# Redesigning a minibinder against a Myxococcota nucleotidyltransferase

The surface this binder covers, on a nucleotidyltransferase family protein from Myxococcota, is made of β-strands and their adjoining loops. It offers exposed backbone, a spread of hydrophobic side chains and, to one side, a cluster of charges.

Target sequence: MNIVDELHAIAGALRDAGIPYAVCGGIAVTAHGATRSTKDIDIAIAREHLTSALAAVAPLGYSIPAAPMTFGVGTAQERHVQRVNKIVGAHHLVLDLLIAEAAYQGVLDDRIEVALPAGTVAFVSRETLLRMKRLAGRAIDLADIEKLEGGSDA

Starting binder, 66 residues: MKVTLALTKKQEKELYKEGILTSKNVTKKNFLKPGSKPPPSFESDAKKDYIEADFDEDYGFIEIEI

Predicted starting complex, target first:
């Protein structure tokens, strides 16, 4: 299983369904110029499109939704994520749909279209990516922030 | 290979009906209440997200062998 191929398949399905989306998380870190490997695909979508997004990716094998996750309950950092699992043979792949509401409100607004060899993919802006990483605040997120900010102290 | 899924009771029931979960492939499960965290001994490749997340419904961590 190739994560780049999976990304293009998912992005294509969302585009074909008319669902506004933006890639975020570790793949977006690489797209914004900081190298690191990742096995997860993180994509922001609006709540109103959650059901249609699940339907759009199910034919790709992303058909086992997890229990909806909430982070930072009752705080200004409250965030909602819908994980969808793909299990094919002995392989397990994860798509996380980050819901563009609560602390993630507005993350789709400044998305950028990036022409990649296998097609155009929408990403969160660099500034939005940094904000999302600060909200999550885990060690890997702080490391990603340092890489993304490493050349711009001002 | 072992995979850990975080599932509501409704999702678990549906996956049994679909044959994705079976008595033979489910190796471990742990039922939790909303706001509860999985115990540290739940050591599968479950992502750290499951430790940090809160869930609105009764849910469980279900480990399967694939």
């Amino acid at each position: 299983m190739n994560i780049v191929d999976e990304l293009h398949a998912i992005a294509g399905a969302l585009r074909d369904a008319g669902i506004p989306y933006a890639v975020c998380g570790g793949i977006a870190v690489t797209a914004h110029g900081a190298t690191r490997s990742t096995k997860d695909i993180d994509i922001a979508i609006a709540r109103e499109h959650l059901t249609s997004a699940l339907a759009a990716v199910a034919p790709l094998g992303y058909s086992i939704p997890a229990a909806p996750m909430t982070f930072g309950v009752g705080t200004a950092q409250e965030r909602h994520v819908q994980r969808v699992n793909k299990i094919v043979g002995a392989h397990h792949l994860v798509l996380d749909l980050l819901i563009a509401e609560a602390a993630y409100q507005g993350v789709l607004d400044d998305r950028i279209e990036v022409a990649l060899p296998a097609g155009t993919v929408a990403f969160v802006s660099r500034e939005t990516l940094l904000r999302m990483k600060r909200l999550a605040g885990r060690a890997i997120d702080l490391a990603d922030i340092e890489k993304l900010e490493g050349g711009s102290d001002a | 290979m072992k995979v850990t899924l975080a599932l509501t009771k409704k999702q678990e029931k549906e996956l049994y009906k679909e044959g994705i979960l079976t008595s033979k492939n489910v190796t471990k499960k742990n039922f939790l209440k909303p706001g509860s965290k999985p115990p540290p001994s739940f050591e599968s490749d479950a992502k750290k997200d499951y430790i940090e997340a809160d869930f609105d419904e009764d849910y469980g961590f279900i480990e399967i062998e694939i």

The binder's first strand and first helix lie against the target's I64 to A67, with the strand also reaching N85 and H92. Its second helix and the following loop cover the target's M69 and F71 and approach R83 and R138, while its last residue rests on the target's I87 and A90.

Every structure and outcome here is computed, and none has been tested at the bench. Each round makes one or more replacements in the incumbent, the best design up to that point, and is judged against it.

## Round 1

I66→R is expected to hurt badly. The binder's I66 ends the third strand and lies on the target's I87 and A90, and with arginine there the complex cannot be placed reliably. A charged side chain is probably a poor cover for this nonpolar patch.

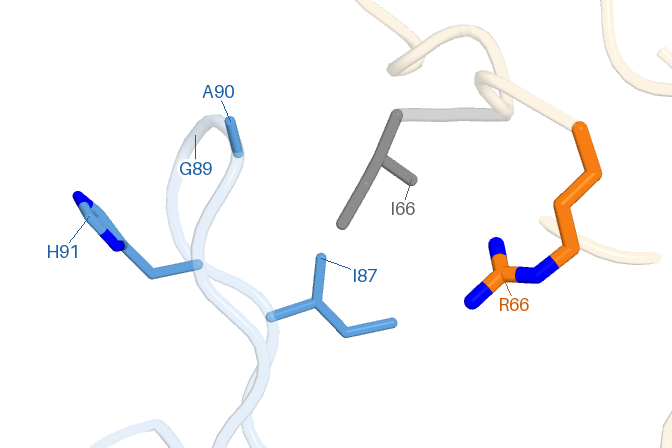
I66→R laid onto the incumbent's pose, with the old side chain in gray, the new one in orange and the target's I87, G89, A90 and H91 in blue. The close-ups each come from a single predicted structure, whose polar contacts are dashed; some don't hold up in repeat predictions, and the text doesn't count them.

## Round 2

D54→E leaves computed binding about where it was. Either acid in this binder loop makes a main-chain hydrogen bond with the target's T70 and leans on V73. An extra methylene need not disturb a bond between backbones, which likely explains the indifference. Aspartate stays.

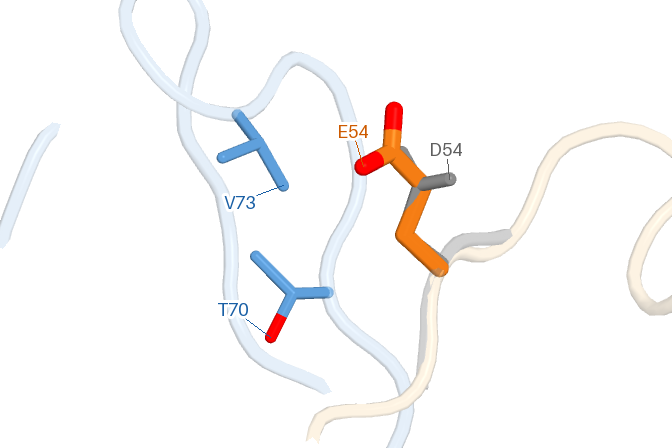
D54→E beside the target's T70 and V73.

## Round 3

Q11→E/E52→M ranks lower. In the incumbent, Q11 of the first helix hydrogen-bonds to the backbone of the target's P65, A66 and A67, and E52 of the second lies on the target's F71. Glutamate has glutamine's shape but cannot donate a hydrogen bond to a carbonyl. That is a plausible cause, though the variant's pose is uncertain and the methionine could share the blame.

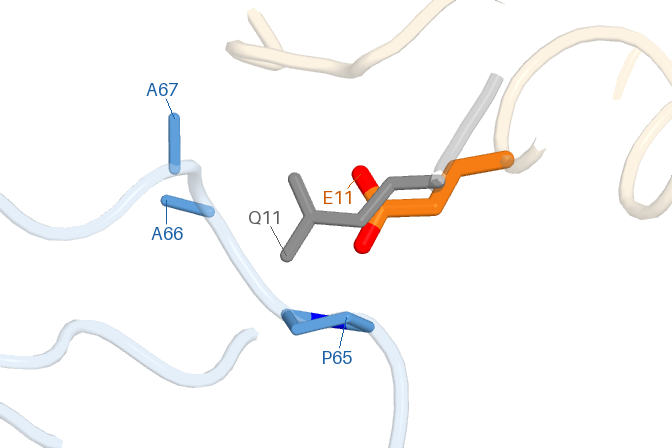
Q11→E with the target's P65, A66 and A67.

## Round 4

With L15→F/E52→W, computed binding goes down sharply. Leucine in the binder's first helix meets the target's I64, and the glutamate meets F71. Aromatic rings might seem good partners for both, yet no dependable complex emerges. One or both may simply be too large.

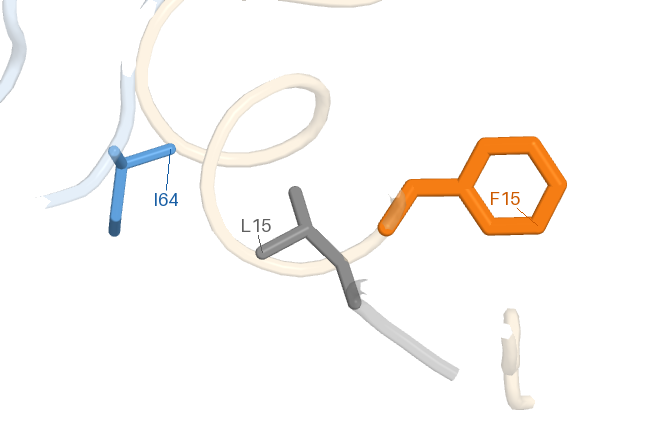
L15→F laid onto the incumbent's pose, next to the target's I64.

## Round 5

L7→V/Q11→N is expected to reduce affinity. L7, on the binder's first strand, only grazes the target's P65 and A67, whereas Q11 bonds to the backbone there. Asparagine keeps the amide but may be too short to deliver it. The variant's placement is doubtful, and the two replacements cannot be separated.

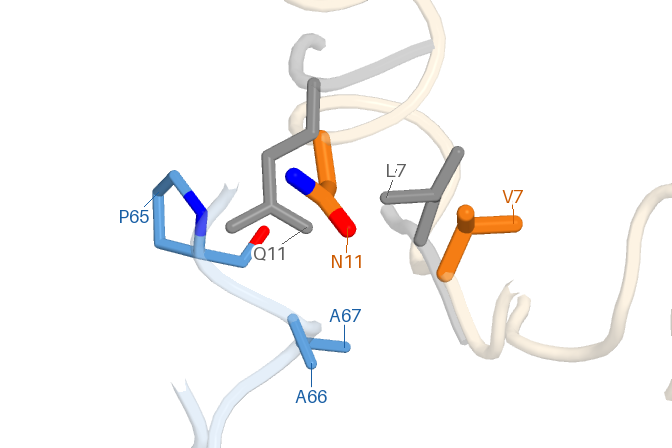
L7→V/Q11→N laid onto the incumbent's pose, near the target's P65, A66 and A67.

## Round 6

I62→V ranks far higher and becomes the incumbent. Neither side chain, on the binder's third strand, makes lasting contact with the target, so the contacts do not explain the gain. Shedding a methyl group may let the binder's own fold settle better, but that is conjecture.

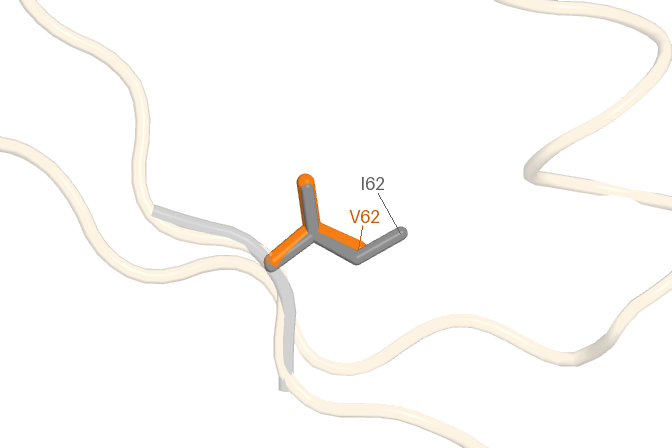
I62→V, with no target residue close enough to be drawn.

## Round 7

V3→L/L5→H sends computed binding steeply down. On the binder's first strand, V3 sits against the target's H92 and L5 against N85, and the variant has no trustworthy pose. Leucine is less inclined to form a strand than valine, and histidine puts a polar ring where an aliphatic group was. Either could unsettle this edge of the interface.

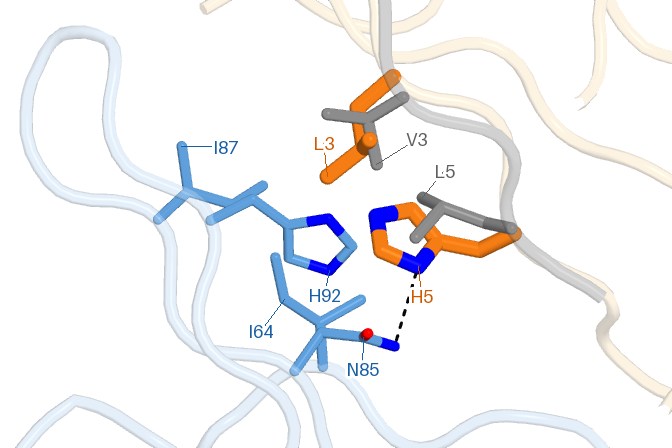
V3→L/L5→H among the target's I64, N85, I87 and H92.

## Round 8

A6→V/F55→Y is expected to help, and both replacements are carried forward. Valine keeps the first strand's main-chain hydrogen bond with the target's A67, and tyrosine covers the target's A67, P68 and M69 from the binder's loop, as phenylalanine did. Nearby, the binder's Y50 gains contact with the target's A66 and gives up its hydrogen bond to R83.

Valine's preference for strands may steady the backbone pairing, while tyrosine preserves the flat ring and adds a hydroxyl. Neither can be credited alone.

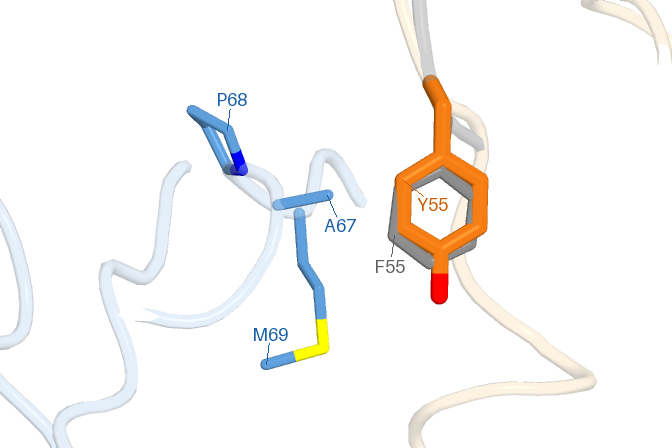
F55→Y against the target's A67, P68 and M69.

## Round 9

L15→N makes little difference to the ranking, and leucine stays. The binder's asparagine only brushes the target's I64, where leucine made full contact. Apparently this particular contact is not worth much, at least while a side chain of similar size occupies the position.

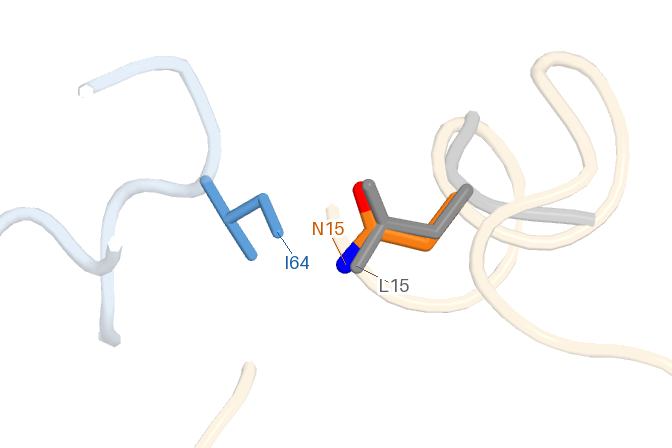
L15→N beside the target's I64.

## Round 10

D49→S is expected to hurt. From the binder's second helix, aspartate forms salt bridges with the target's R83 and R138, despite lying near the like charge of D96. Serine hydrogen-bonds to R83 and touches F71, but the salt bridges go, and the binder's L5 also loses the contact it has by now with the target's I64. Attraction to the arginines seems to outweigh any repulsion from D96.

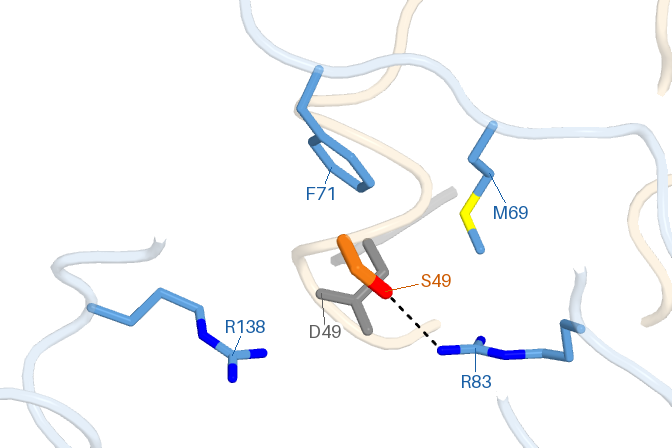
D49→S with the target's M69, F71, R83 and R138.

## Round 11

V6→F/Y55→L ranks much lower. The binder's F6 keeps the backbone bond and lays its ring on the target's A67 and M69, residues that Y55 used to cover, while L55 reaches only P68. The binder shifts: its I51 moves onto the target's M69 and F71, its L5 leaves I64, and its D49 loses the salt bridge to R83. Supplying the ring from another position does not appear to reproduce the fit, though either replacement could drive the shift.

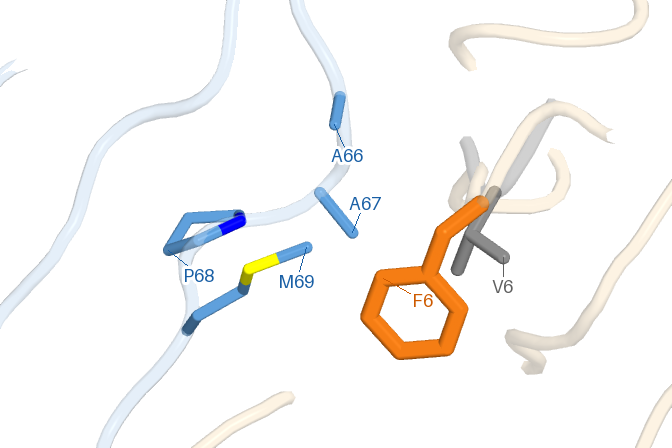
V6→F with the target's A66, A67, P68 and M69.

## Round 12

L5→Q is expected to reduce affinity greatly. The binder's leucine nestles against the target's I64 and N85. Glutamine exchanges that packing for a hydrogen bond to N85, and the binder's I66 also comes away from the target's A90. A bond that water could equally supply is probably poor payment for lost hydrophobic burial. This single replacement also makes histidine a credible suspect in round 7.

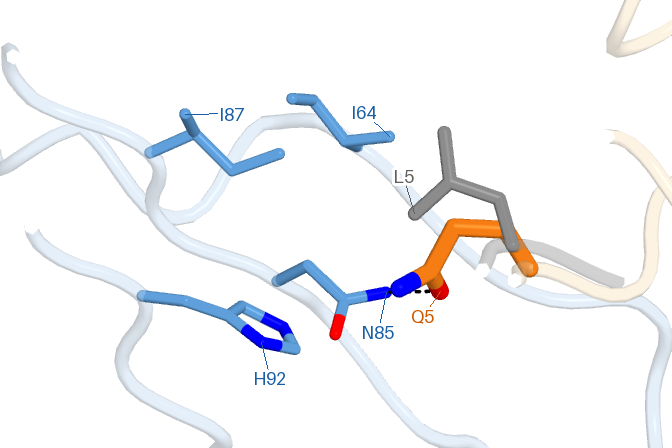
L5→Q among the target's I64, N85, I87 and H92.

## Round 13

For Y55→D/I66→W, computed binding falls a long way, and no reliable pose is found. Aspartate puts a small charged group where the binder's ring covered the target's A67, P68 and M69. Tryptophan brings much more bulk to the spot where isoleucine met the target's I87 and A90. Either mismatch might be enough.

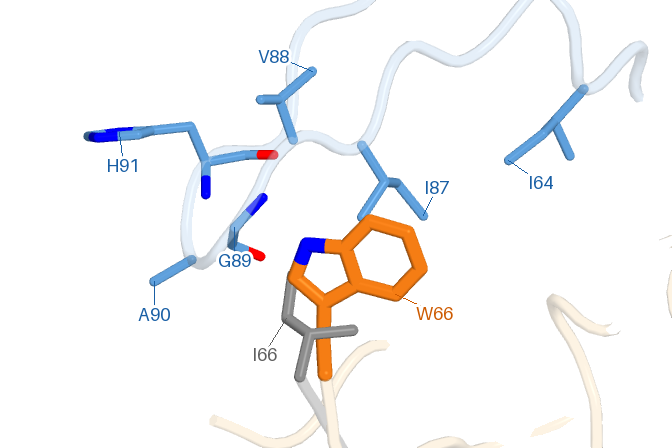
I66→W laid onto the incumbent's pose, by the target's I64 and its I87 to H91 stretch.

## Round 14

L15→Y is expected to hurt severely. Where the binder's leucine rested on the target's I64, tyrosine leaves the whole docking uncertain. Since asparagine is tolerated here and the phenylalanine variant of round 4 also fares poorly, the likeliest reading is a limit on size, with no room for an aromatic ring.

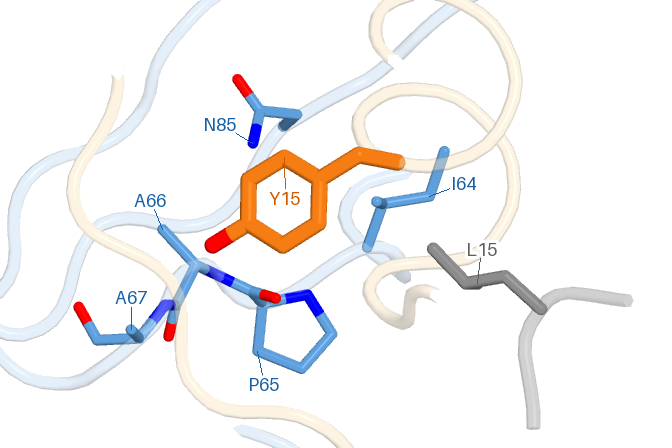
L15→Y laid onto the incumbent's pose, near the target's I64, P65, A66, A67 and N85.

## Round 15

S36→E/K47→N ranks higher and takes over as the incumbent. Binder position 36 lies in a loop and has no persistent target contact before or after. K47, in the second helix, forms a salt bridge with the target's D40 in the starting design, but by this round it sits near the like charge of R83. Asparagine makes no lasting contact at all. Relief of that repulsion is a reasonable explanation, although the glutamate may contribute too.

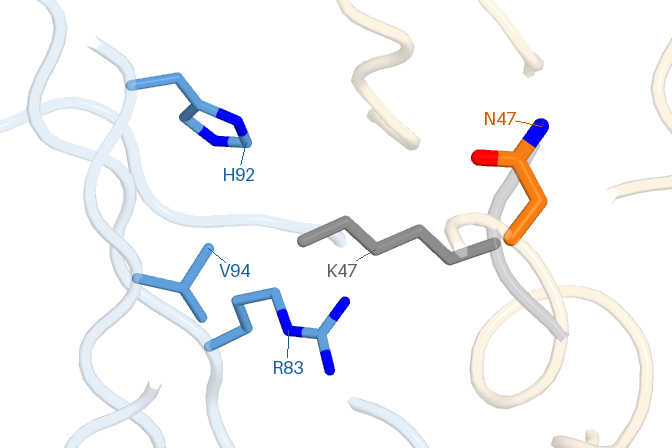
K47→N with the target's R83, H92 and V94.

## Round 16

Computed binding holds roughly level with K48→Q/D49→E, and the pair is not adopted. In the binder's second helix, glutamine drops lysine's glancing contact with the target's R138. Glutamate keeps the salt bridges to R83 and R138, remains near D96 and adds packing on R138, while the binder's Y50 loses the target's A66. Set beside round 10, this suggests that charge matters more than length at position 49.

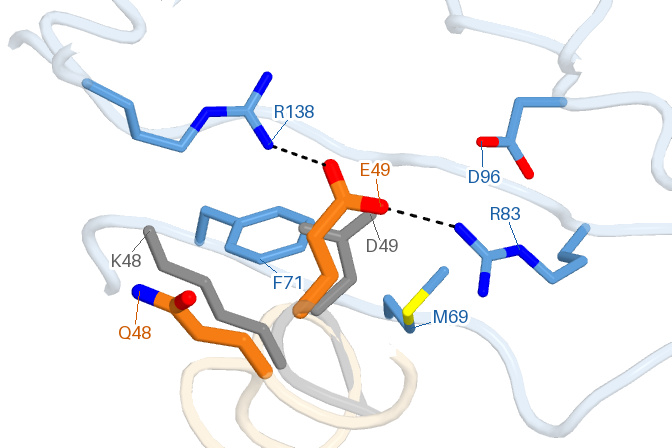
K48→Q/D49→E with the target's M69, F71, R83, D96 and R138.

## Round 17

L7→R/Y55→T is expected to reduce affinity by a wide margin. The binder's arginine merely skims the target's A67. Threonine hydrogen-bonds to the backbone of the target's P68 and T70, in place of tyrosine's broad cover of A67 to M69.

Other contacts rearrange. The binder's M1 and L5 gain the target's A90 and I87, and its A46 makes a backbone hydrogen bond to R83. However, its L5 and L15 both leave the target's I64, and its Q11 loses the bond to P65. Removing the ring may be what loosens the fit, but the arginine cannot be excluded.

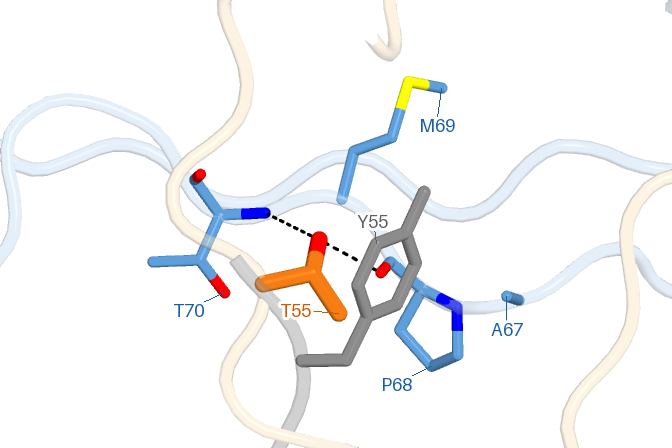
Y55→T along the target's A67, P68, M69 and T70.

## Round 18

M1→I ranks about level with the incumbent and is not kept. Methionine at the binder's N-terminus lightly touches the target's A90 and H92, and isoleucine lightly touches only A90. A salt bridge appears between the binder's E52 and the target's R138, without evident benefit. The terminus seems too peripheral for this swap to matter.

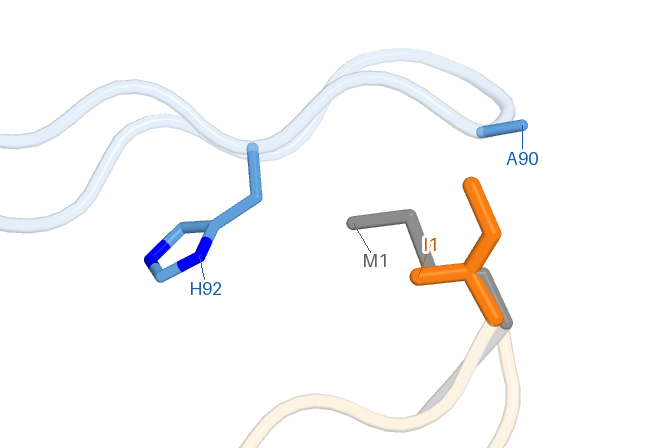
M1→I near the target's A90 and H92.

## The resulting design

The best design overall comes from round 15 and carries A6→V/S36→E/K47→N/F55→Y/I62→V. It ranks far above the starting binder, and its interface is predicted with confidence.

Final binder: MKVTLVLTKKQEKELYKEGILTSKNVTKKNFLKPGEKPPPSFESDANKDYIEADYDEDYGFVEIEI

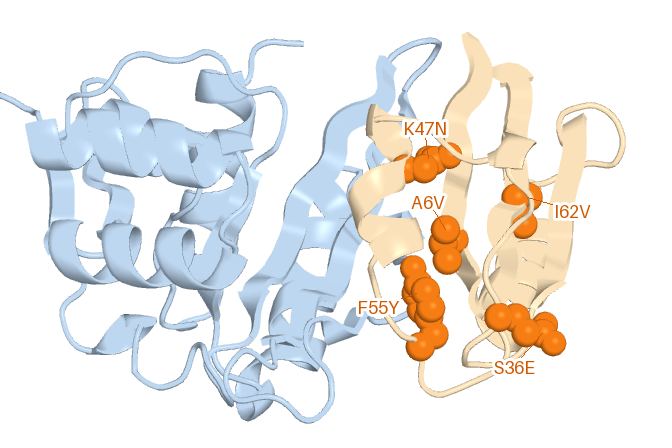
The whole final complex, with the target in pale blue, the binder in pale orange and the side chains that differ from the start as orange spheres.

## What this target wants from a binder

The predictions favor a binder that pairs with the target's exposed backbone and covers the nonpolar surface around it. Main-chain bonds run from binder position 6 to the target's A67 and from position 54, where either acid serves, to T70. Glutamine at binder position 11 bonds to the target's P65 to A67, and both variants that replace it rank lower, though each has a second change.

For packing, they favor leucine at binder position 5 against the target's I64 and N85, and isoleucine at 66 against I87 and A90. Position 55 seems to need an aromatic ring over the target's A67 to M69, on evidence that comes entirely from paired replacements. The binder's V3, T8, I20, Y50, E52 and A53 complete the cover, but none is tested alone.

Near the target's R83 and R138, the predictions favor an acid at binder position 49 and, more tentatively, a neutral residue at 47. They argue against glutamine or histidine at 5, arginine or probably tryptophan at 66, aromatic bulk at 15, and trading hydrophobic cover for a new hydrogen bond. They also favor valine at 62, the largest single gain, which comes from a residue with no lasting target contact.